Interviewer: The target is a pyridoxamine 5'-phosphate oxidase family protein from a Geodermatophilaceae bacterium, possibly just one domain of it: MEPVADRPFMPGYGVPAEGGDLLPFSYAEQRLTEAVNYWLSTVAPDGAPHLMPVWAVWLDGTAQFSTGSESRKTKNLRAEPRCTIAPQCSNDAELVVVEGHARQVRASGLPAFAAAVEAKYSFDMSGMLDQPVFAVVPGKIIALDETFSAHATRWTFPGRSRS

The starting design is a 92-residue minibinder: LLLQVLNSPDNALYTLDDVYDIAEILFPLALEDNNDDGNDSEEEIERKRKTFFRIVRSMIKHPIRRYDIGPELIFTGEMVRLIIFLIVAHFF

Backbone model:
Amino acid sequence: MEPVADRPFMPGYGVPAEGGDLLPFSYAEQRLTEAVNYWLSTVAPDGAPHLMPVWAVWLDGTAQFSTGSESRKTKNLRAEPRCTIAPQCSNDAELVVVEGHARQVRASGLPAFAAAVEAKYSFDMSGMLDQPVFAVVPGKIIALDETFSAHATRWTFPGRSRS
Amino acid sequence: LLLQVLNSPDNALYTLDDVYDIAEILFPLALEDNNDDGNDSEEEIERKRKTFFRIVRSMIKHPIRRYDIGPELIFTGEMVRLIIFLIVAHFF
């Protein structure tokens, strides 16, 4: 599914209305692929925000991670699947934020997830595949680089996004 | 022990027993963090404990493999902090 690239809605921050200097989607994908740690934001049943680090892999256009069946993350996502995930980029001036919803990865997808985790982290998932794996399906991705507003780019995924 | 590990230099040395002692400290904290709707039965707590320590064993294997730790299973402070991070990220 090809995302639609345009400007994020950031009035007053100097974001150009249009232009040929949008970031390529590979900018976001590289950072989603290469980051070690990610920040996952979920919503508690009382509406409170919850933020926790996770290890994740970028696989099939989704950010995938494992968490405990009894974790706050799992309980939150079961009640409200909308969430945000962002890689911790090595460069402080770079930002990628994925807004989307979590779906549980089915048993057929677990071998690919486990292989990706092994390749990225040298971590053997074989003892943990009874724990849920979630895939954050993007509705929208926003990225900034060191220019802040000049190259600011939003990717919207058809049929998934509401701005 | 937990505070000592978190503040220790990266090359401080710990045994496998120290790692399990840290996990024993973390288990009740994880249980409290995710028990917001009521009290677990003794049976449910024991099930959660078994799952917790099975997964901790998987997490301990990671630095053993990555750092090629010898048969005496001596961990550095860096390795133990990585294990603590994995426990927290997974169970909280």

Where do they meet?

Designer: The target offers a largely hydrophobic patch of Pro53, Trp55, Phe123 and Met128, met by binder helices 3 and 4. A target stretch from Ser66 to Lys75 supplies backbone hydrogen bonds and charged side chains, and Glu118 and Asp130 add further charges. All structures and binding effects here are computed, not measured. Each mutant is compared with the template, meaning the best design so far.

Interviewer: What does D36Y+R47K do?

Designer: It is predicted to be neutral. Binder loop residue Asp36 forms a salt bridge with target Arg72, whereas tyrosine finds no lasting partner. In helix 3, Arg47 only grazes target Glu70, and lysine loses that touch. The salt bridge seems dispensable here, and the template stays.

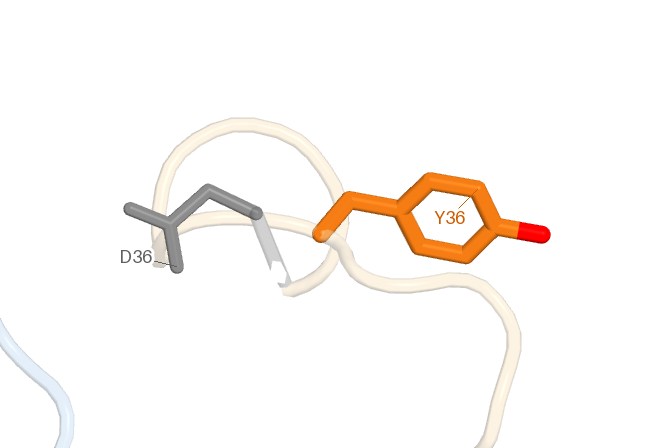
D36Y, with the old binder laid onto the new pose and no target residue near enough to draw; close-ups show old side chains in gray, new ones in orange and target residues in blue. Here and below, any dashes link polar atoms that lie close in one sampled model; only those that persist from model to model count as bonds in the text.

Interviewer: And N34D, in helix 2?

Designer: Predicted binding is essentially unchanged. Asn34 rests against target Glu70 and hydrogen-bonds to its backbone. Aspartate loses that bond and puts a negative charge near Glu70, but gains a salt bridge with target Lys75. These effects may cancel, and the edit is not kept.

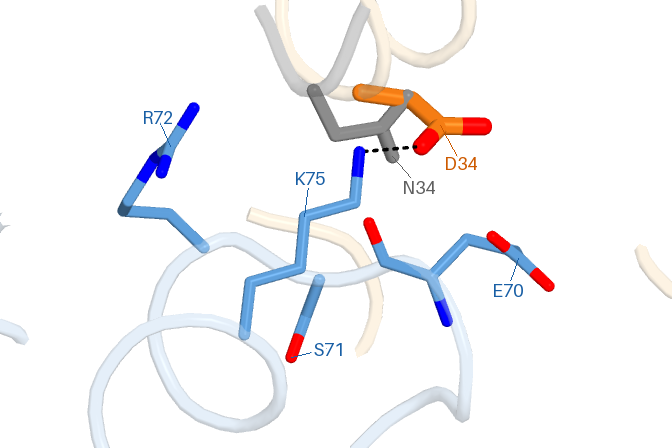
N34D beside target Glu70, Ser71, Arg72 and Lys75.

Interviewer: How does R65Q fare?

Designer: There is no predicted gain or loss. Arg65, in helix 3, pairs with target Glu118, while the shorter, uncharged glutamine makes no persistent contact. This ion pair may be worth little because water competes for both charges. Arg65 remains.

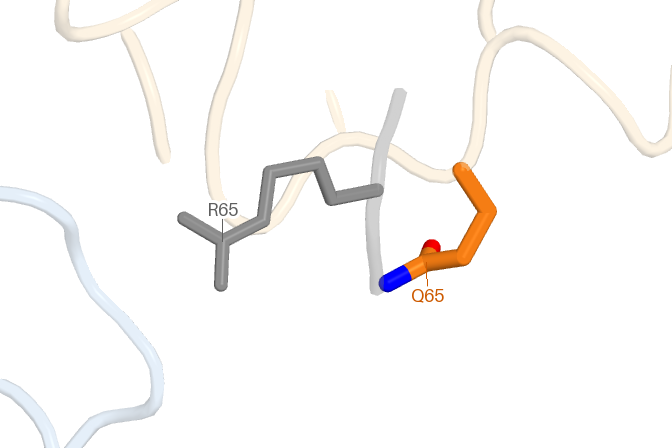
R65Q, with the old binder superposed on the new pose and no target residue in drawing range.

Interviewer: What about N34Y?

Designer: This mutant is predicted to be neutral too, so Asn34 stays. Tyrosine gives up the hydrogen bond to target Glu70 but still lies against that residue, and its backbone still bonds to target Lys75. Asparagine, aspartate and tyrosine all share those two contacts, which may explain the tolerance.

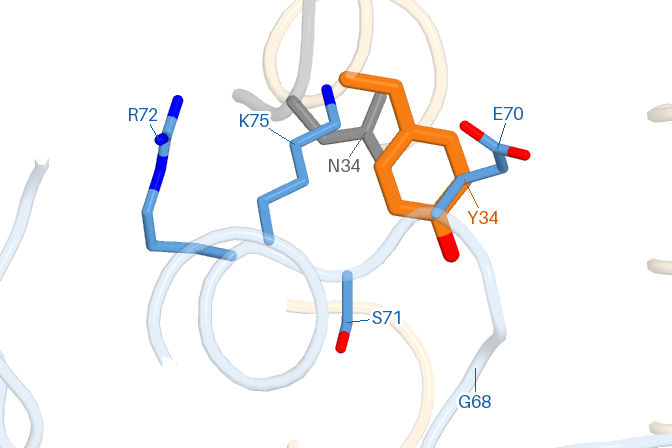
N34Y with target Gly68, Glu70, Ser71, Arg72 and Lys75.

Interviewer: What happens with D33Y+N35R?

Designer: The pair is predicted to stabilize the complex and becomes the template. Asp33, in helix 2, hardly reaches target Arg72, but tyrosine packs against it. In the adjoining loop, position 35 trades a glancing contact with target Lys75 for one with Arg72.

Elsewhere, binder Asn34 gains a backbone hydrogen bond to Arg72 and loses its bond to Glu70. Binder Arg65 bonds to the backbone of target Ser122, and binder Phe85 meets target Asn37. An aromatic ring is a good partner for arginine, but neither edit can take the credit alone.

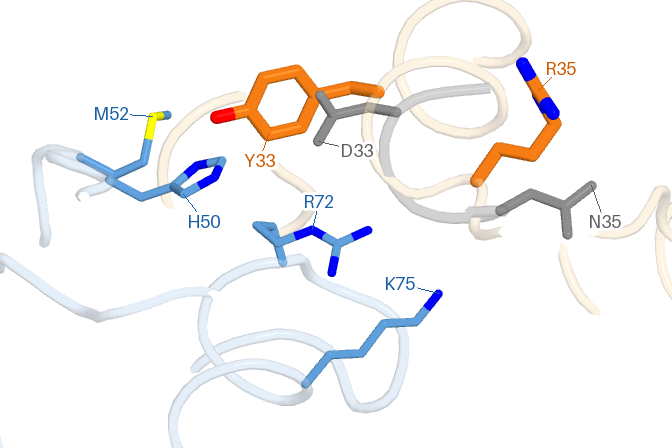
D33Y+N35R near target His50, Met52, Arg72 and Lys75.

Interviewer: What comes of H90F, in helix 4?

Designer: A predicted gain, and it is carried forward. His90 nestles among target Thr67, Gly68, Met128 and Gln131. Phenylalanine keeps those neighbours, adds Ser66 and preserves the binder's backbone hydrogen bonds to Thr67 and Gly68. It loses histidine's side-chain bond to Gly68, so this niche seems to value a nonpolar ring above that bond.

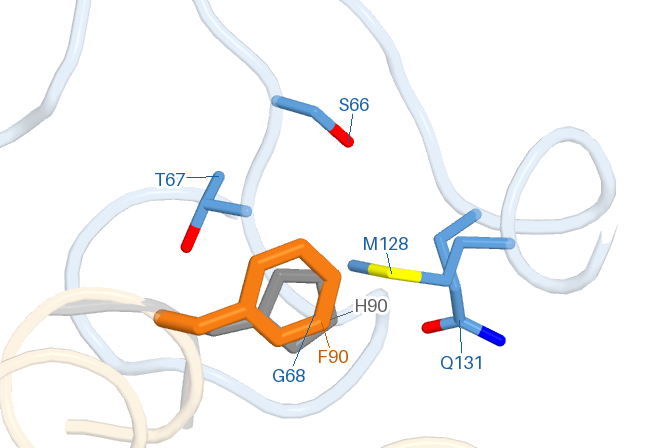
H90F among target Ser66, Thr67, Gly68, Met128 and Gln131.

Interviewer: And R35S+K50E?

Designer: Together they are predicted to be neutral and are not adopted. Serine replaces Arg35's faint contact with a hydrogen bond from its own backbone to target Arg72. Position 50, in helix 3, has no stable partner as lysine or glutamate. Binder Asn34 gains packing against target Glu70, while binder Arg47 loses a salt bridge it makes there in the template. These small exchanges may balance.

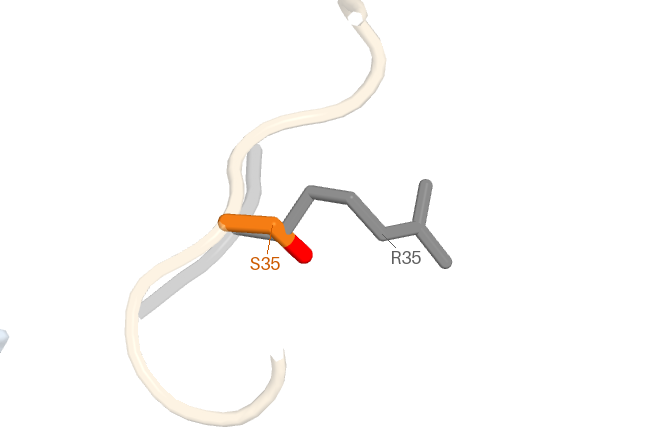
R35S, with no target residue close enough to appear.

Interviewer: What does P63A do, in helix 3?

Designer: It is predicted to boost binding, and it joins the template. Neither proline nor alanine holds a contact with the target, so contacts don't explain this. Proline lacks the amide hydrogen used in helical hydrogen bonding, and alanine may steady the helix that presents binder His62 and Arg65. That is only an inference.

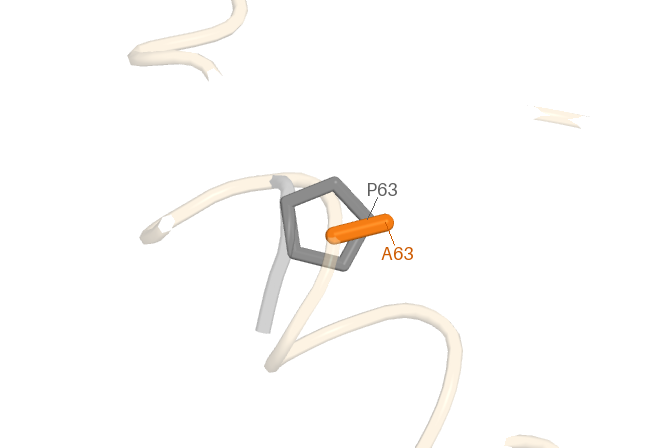
P63A, with no target residue nearby to draw.

Interviewer: How about I22V?

Designer: Predicted binding holds level, and Ile22 stays. This helix 2 position has no regular target contact before or after losing a methyl group. Binder Arg65 picks up packing against target Ser122, without evident benefit.

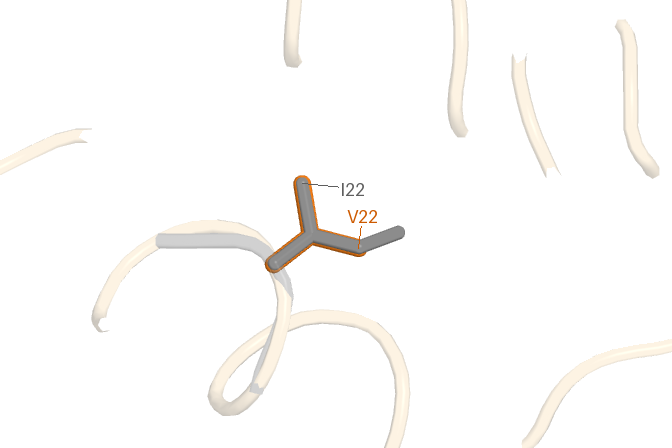
I22V, with the target out of drawing range.

Interviewer: What about F92K, at the binder's C-terminus?

Designer: The mutant is predicted to bind more weakly, so Phe92 is retained. Both residues make a backbone-to-backbone hydrogen bond with target Arg72, and lysine also lies against target Met52. Binder Asp36, Ser58 and Arg65 gain packing too. However, binder Tyr33 and Asn34 lose their packing and backbone bond, respectively, with Arg72. A positive charge near target Arg72 and Lys73 may be unwelcome, or the phenyl ring may help organize this corner of the binder.

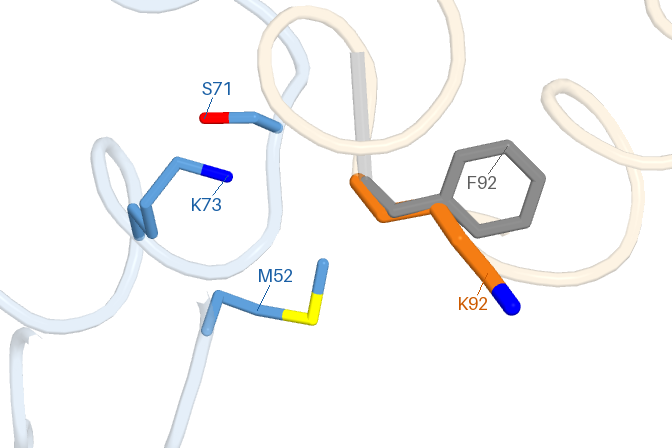
F92K with target Met52, Ser71 and Lys73.

Interviewer: And T51G+I55P, both in helix 3?

Designer: That brings a large predicted loss, and the template stands. Position 51 only brushes target Gln131 either way. Ile55 packs against target Met128 and Gln131, while proline keeps only Met128. Binder Ser58 gains contacts with target Phe123 and Met128, and binder Phe85 loses target Asn37. Glycine is flexible and proline interrupts helical hydrogen bonding, so together they plausibly disturb this interface helix. Their separate shares are unknown.

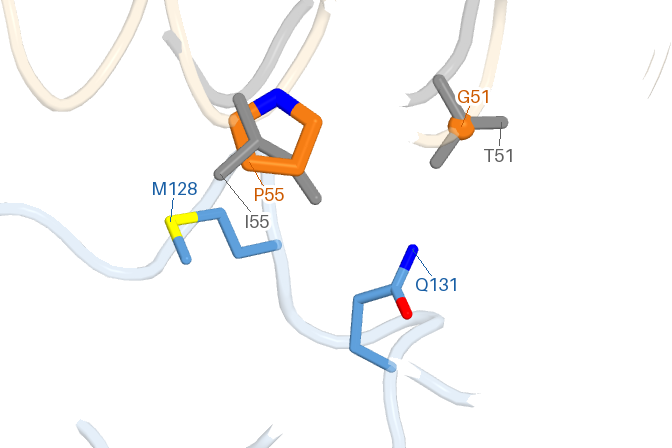
T51G+I55P beside target Met128 and Gln131.

Interviewer: What does K50E do by itself?

Designer: It is predicted to be neutral and is left out. Neither side chain engages the target consistently, which probably explains why reversing the charge matters so little.

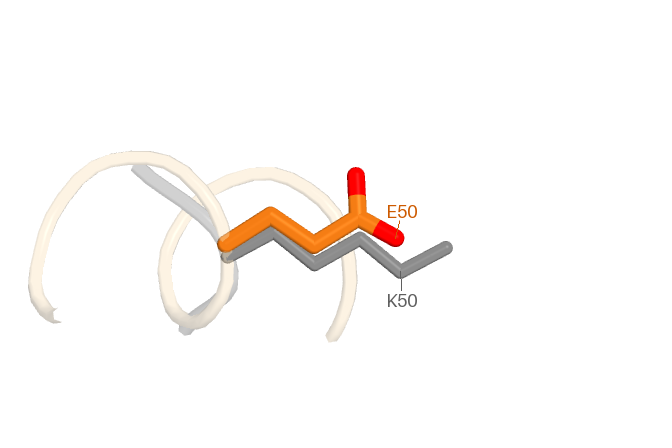
K50E, with no target residue close enough to show.

Interviewer: And L29K, in helix 2?

Designer: No change in binding is predicted. Leucine and lysine both lack a steady target partner, so the new charge appears to have little to act on. The template keeps Leu29.

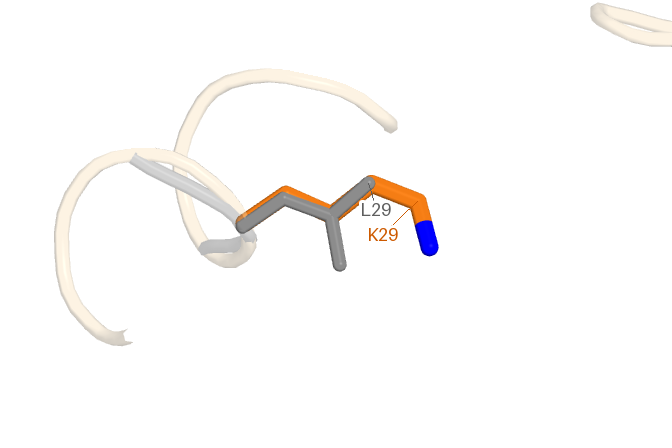
L29K, with no target residue within drawing distance.

Interviewer: How does H62W fare?

Designer: It is predicted to bind about as tightly as the template, which stays. His62, in helix 3, sits against target Trp55 and Phe123 and hydrogen-bonds to the backbone of target Ser122. Tryptophan keeps both aromatic neighbours and bonds to the backbone of target Tyr121 instead. Either ring offers a flat face and a hydrogen-bond donor, and extra size seems to add nothing.

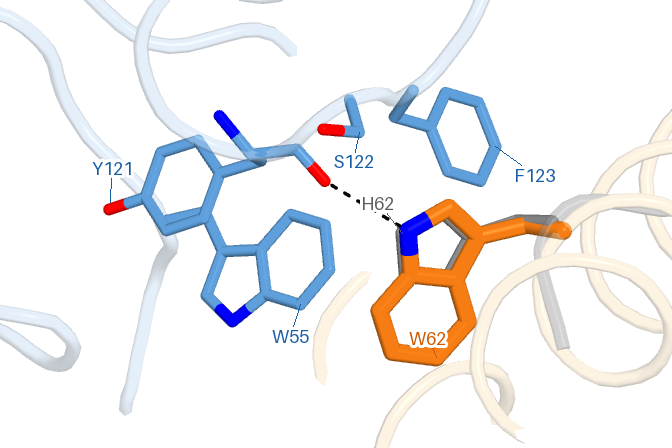
H62W among target Trp55, Tyr121, Ser122 and Phe123.

Interviewer: What about D18N+R35S?

Designer: The combination is predicted to be neutral and is not kept. Position 18, in helix 2, has no sustained target contact with either residue. Ser35 again makes a backbone hydrogen bond to target Arg72. Both mutants lacking Arg35 hold level, which hints that Tyr33 matters more in D33Y+N35R, though no mutant tests Tyr33 alone.

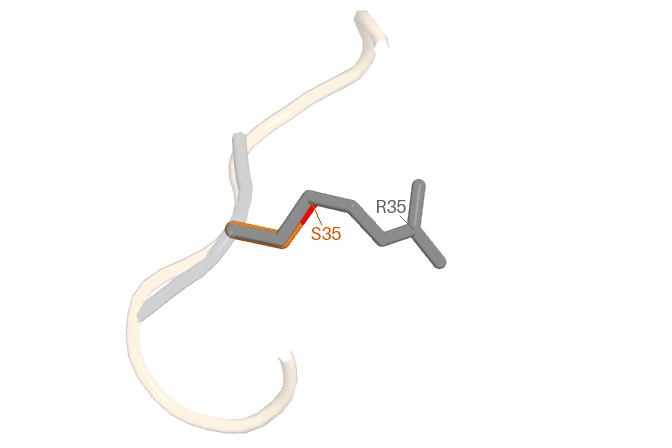
R35S, without any target residue near enough to include.

Interviewer: Which design is best overall?

Designer: The one carrying D33Y+N35R+P63A+H90F. It is predicted to bind far more tightly than the start, with a confidently modelled interface. Its sequence is: LLLQVLNSPDNALYTLDDVYDIAEILFPLALEYNRDDGNDSEEEIERKRKTFFRIVRSMIKHAIRRYDIGPELIFTGEMVRLIIFLIVAFFF

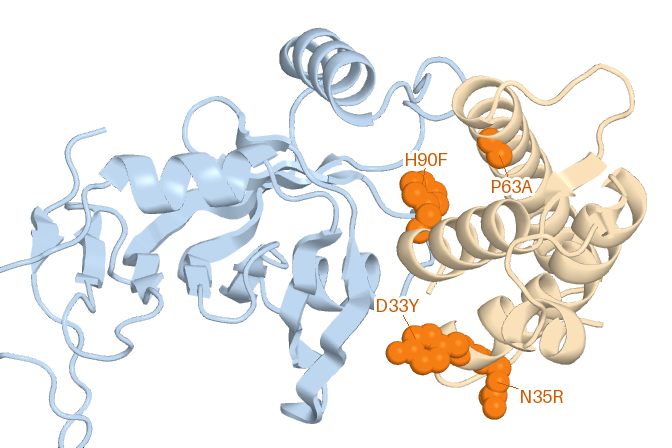
The whole final complex, with the target pale blue, the binder pale orange and side chains that differ from the start as orange spheres.

Interviewer: So what does this target want from a binder?

Designer: The predictions favor a nonpolar ring at binder position 90, against target Ser66 to Gly68 and Met128. They favor an aromatic hydrogen-bond donor at 62, either histidine or tryptophan, and probably tyrosine at 33, facing target Arg72. Binder Ile55, Met59, Phe85 and Leu86 cover the hydrophobic patch in the model, though only Ile55 is edited, and never alone. The binder's backbone at 34, 89, 90 and 92 hydrogen-bonds to the target stretch from Thr67 to Lys75.

Charge looks less decisive. The salt bridges from binder Asp36 and Arg65 can each be lost without predicted cost, while those from binder Lys48 to target Glu70 and binder Arg54 to target Asp130 are untested. The predictions favor an undisturbed helix 3, with alanine rather than proline at 63. They argue against combining glycine at 51 with proline at 55, and against lysine in place of Phe92.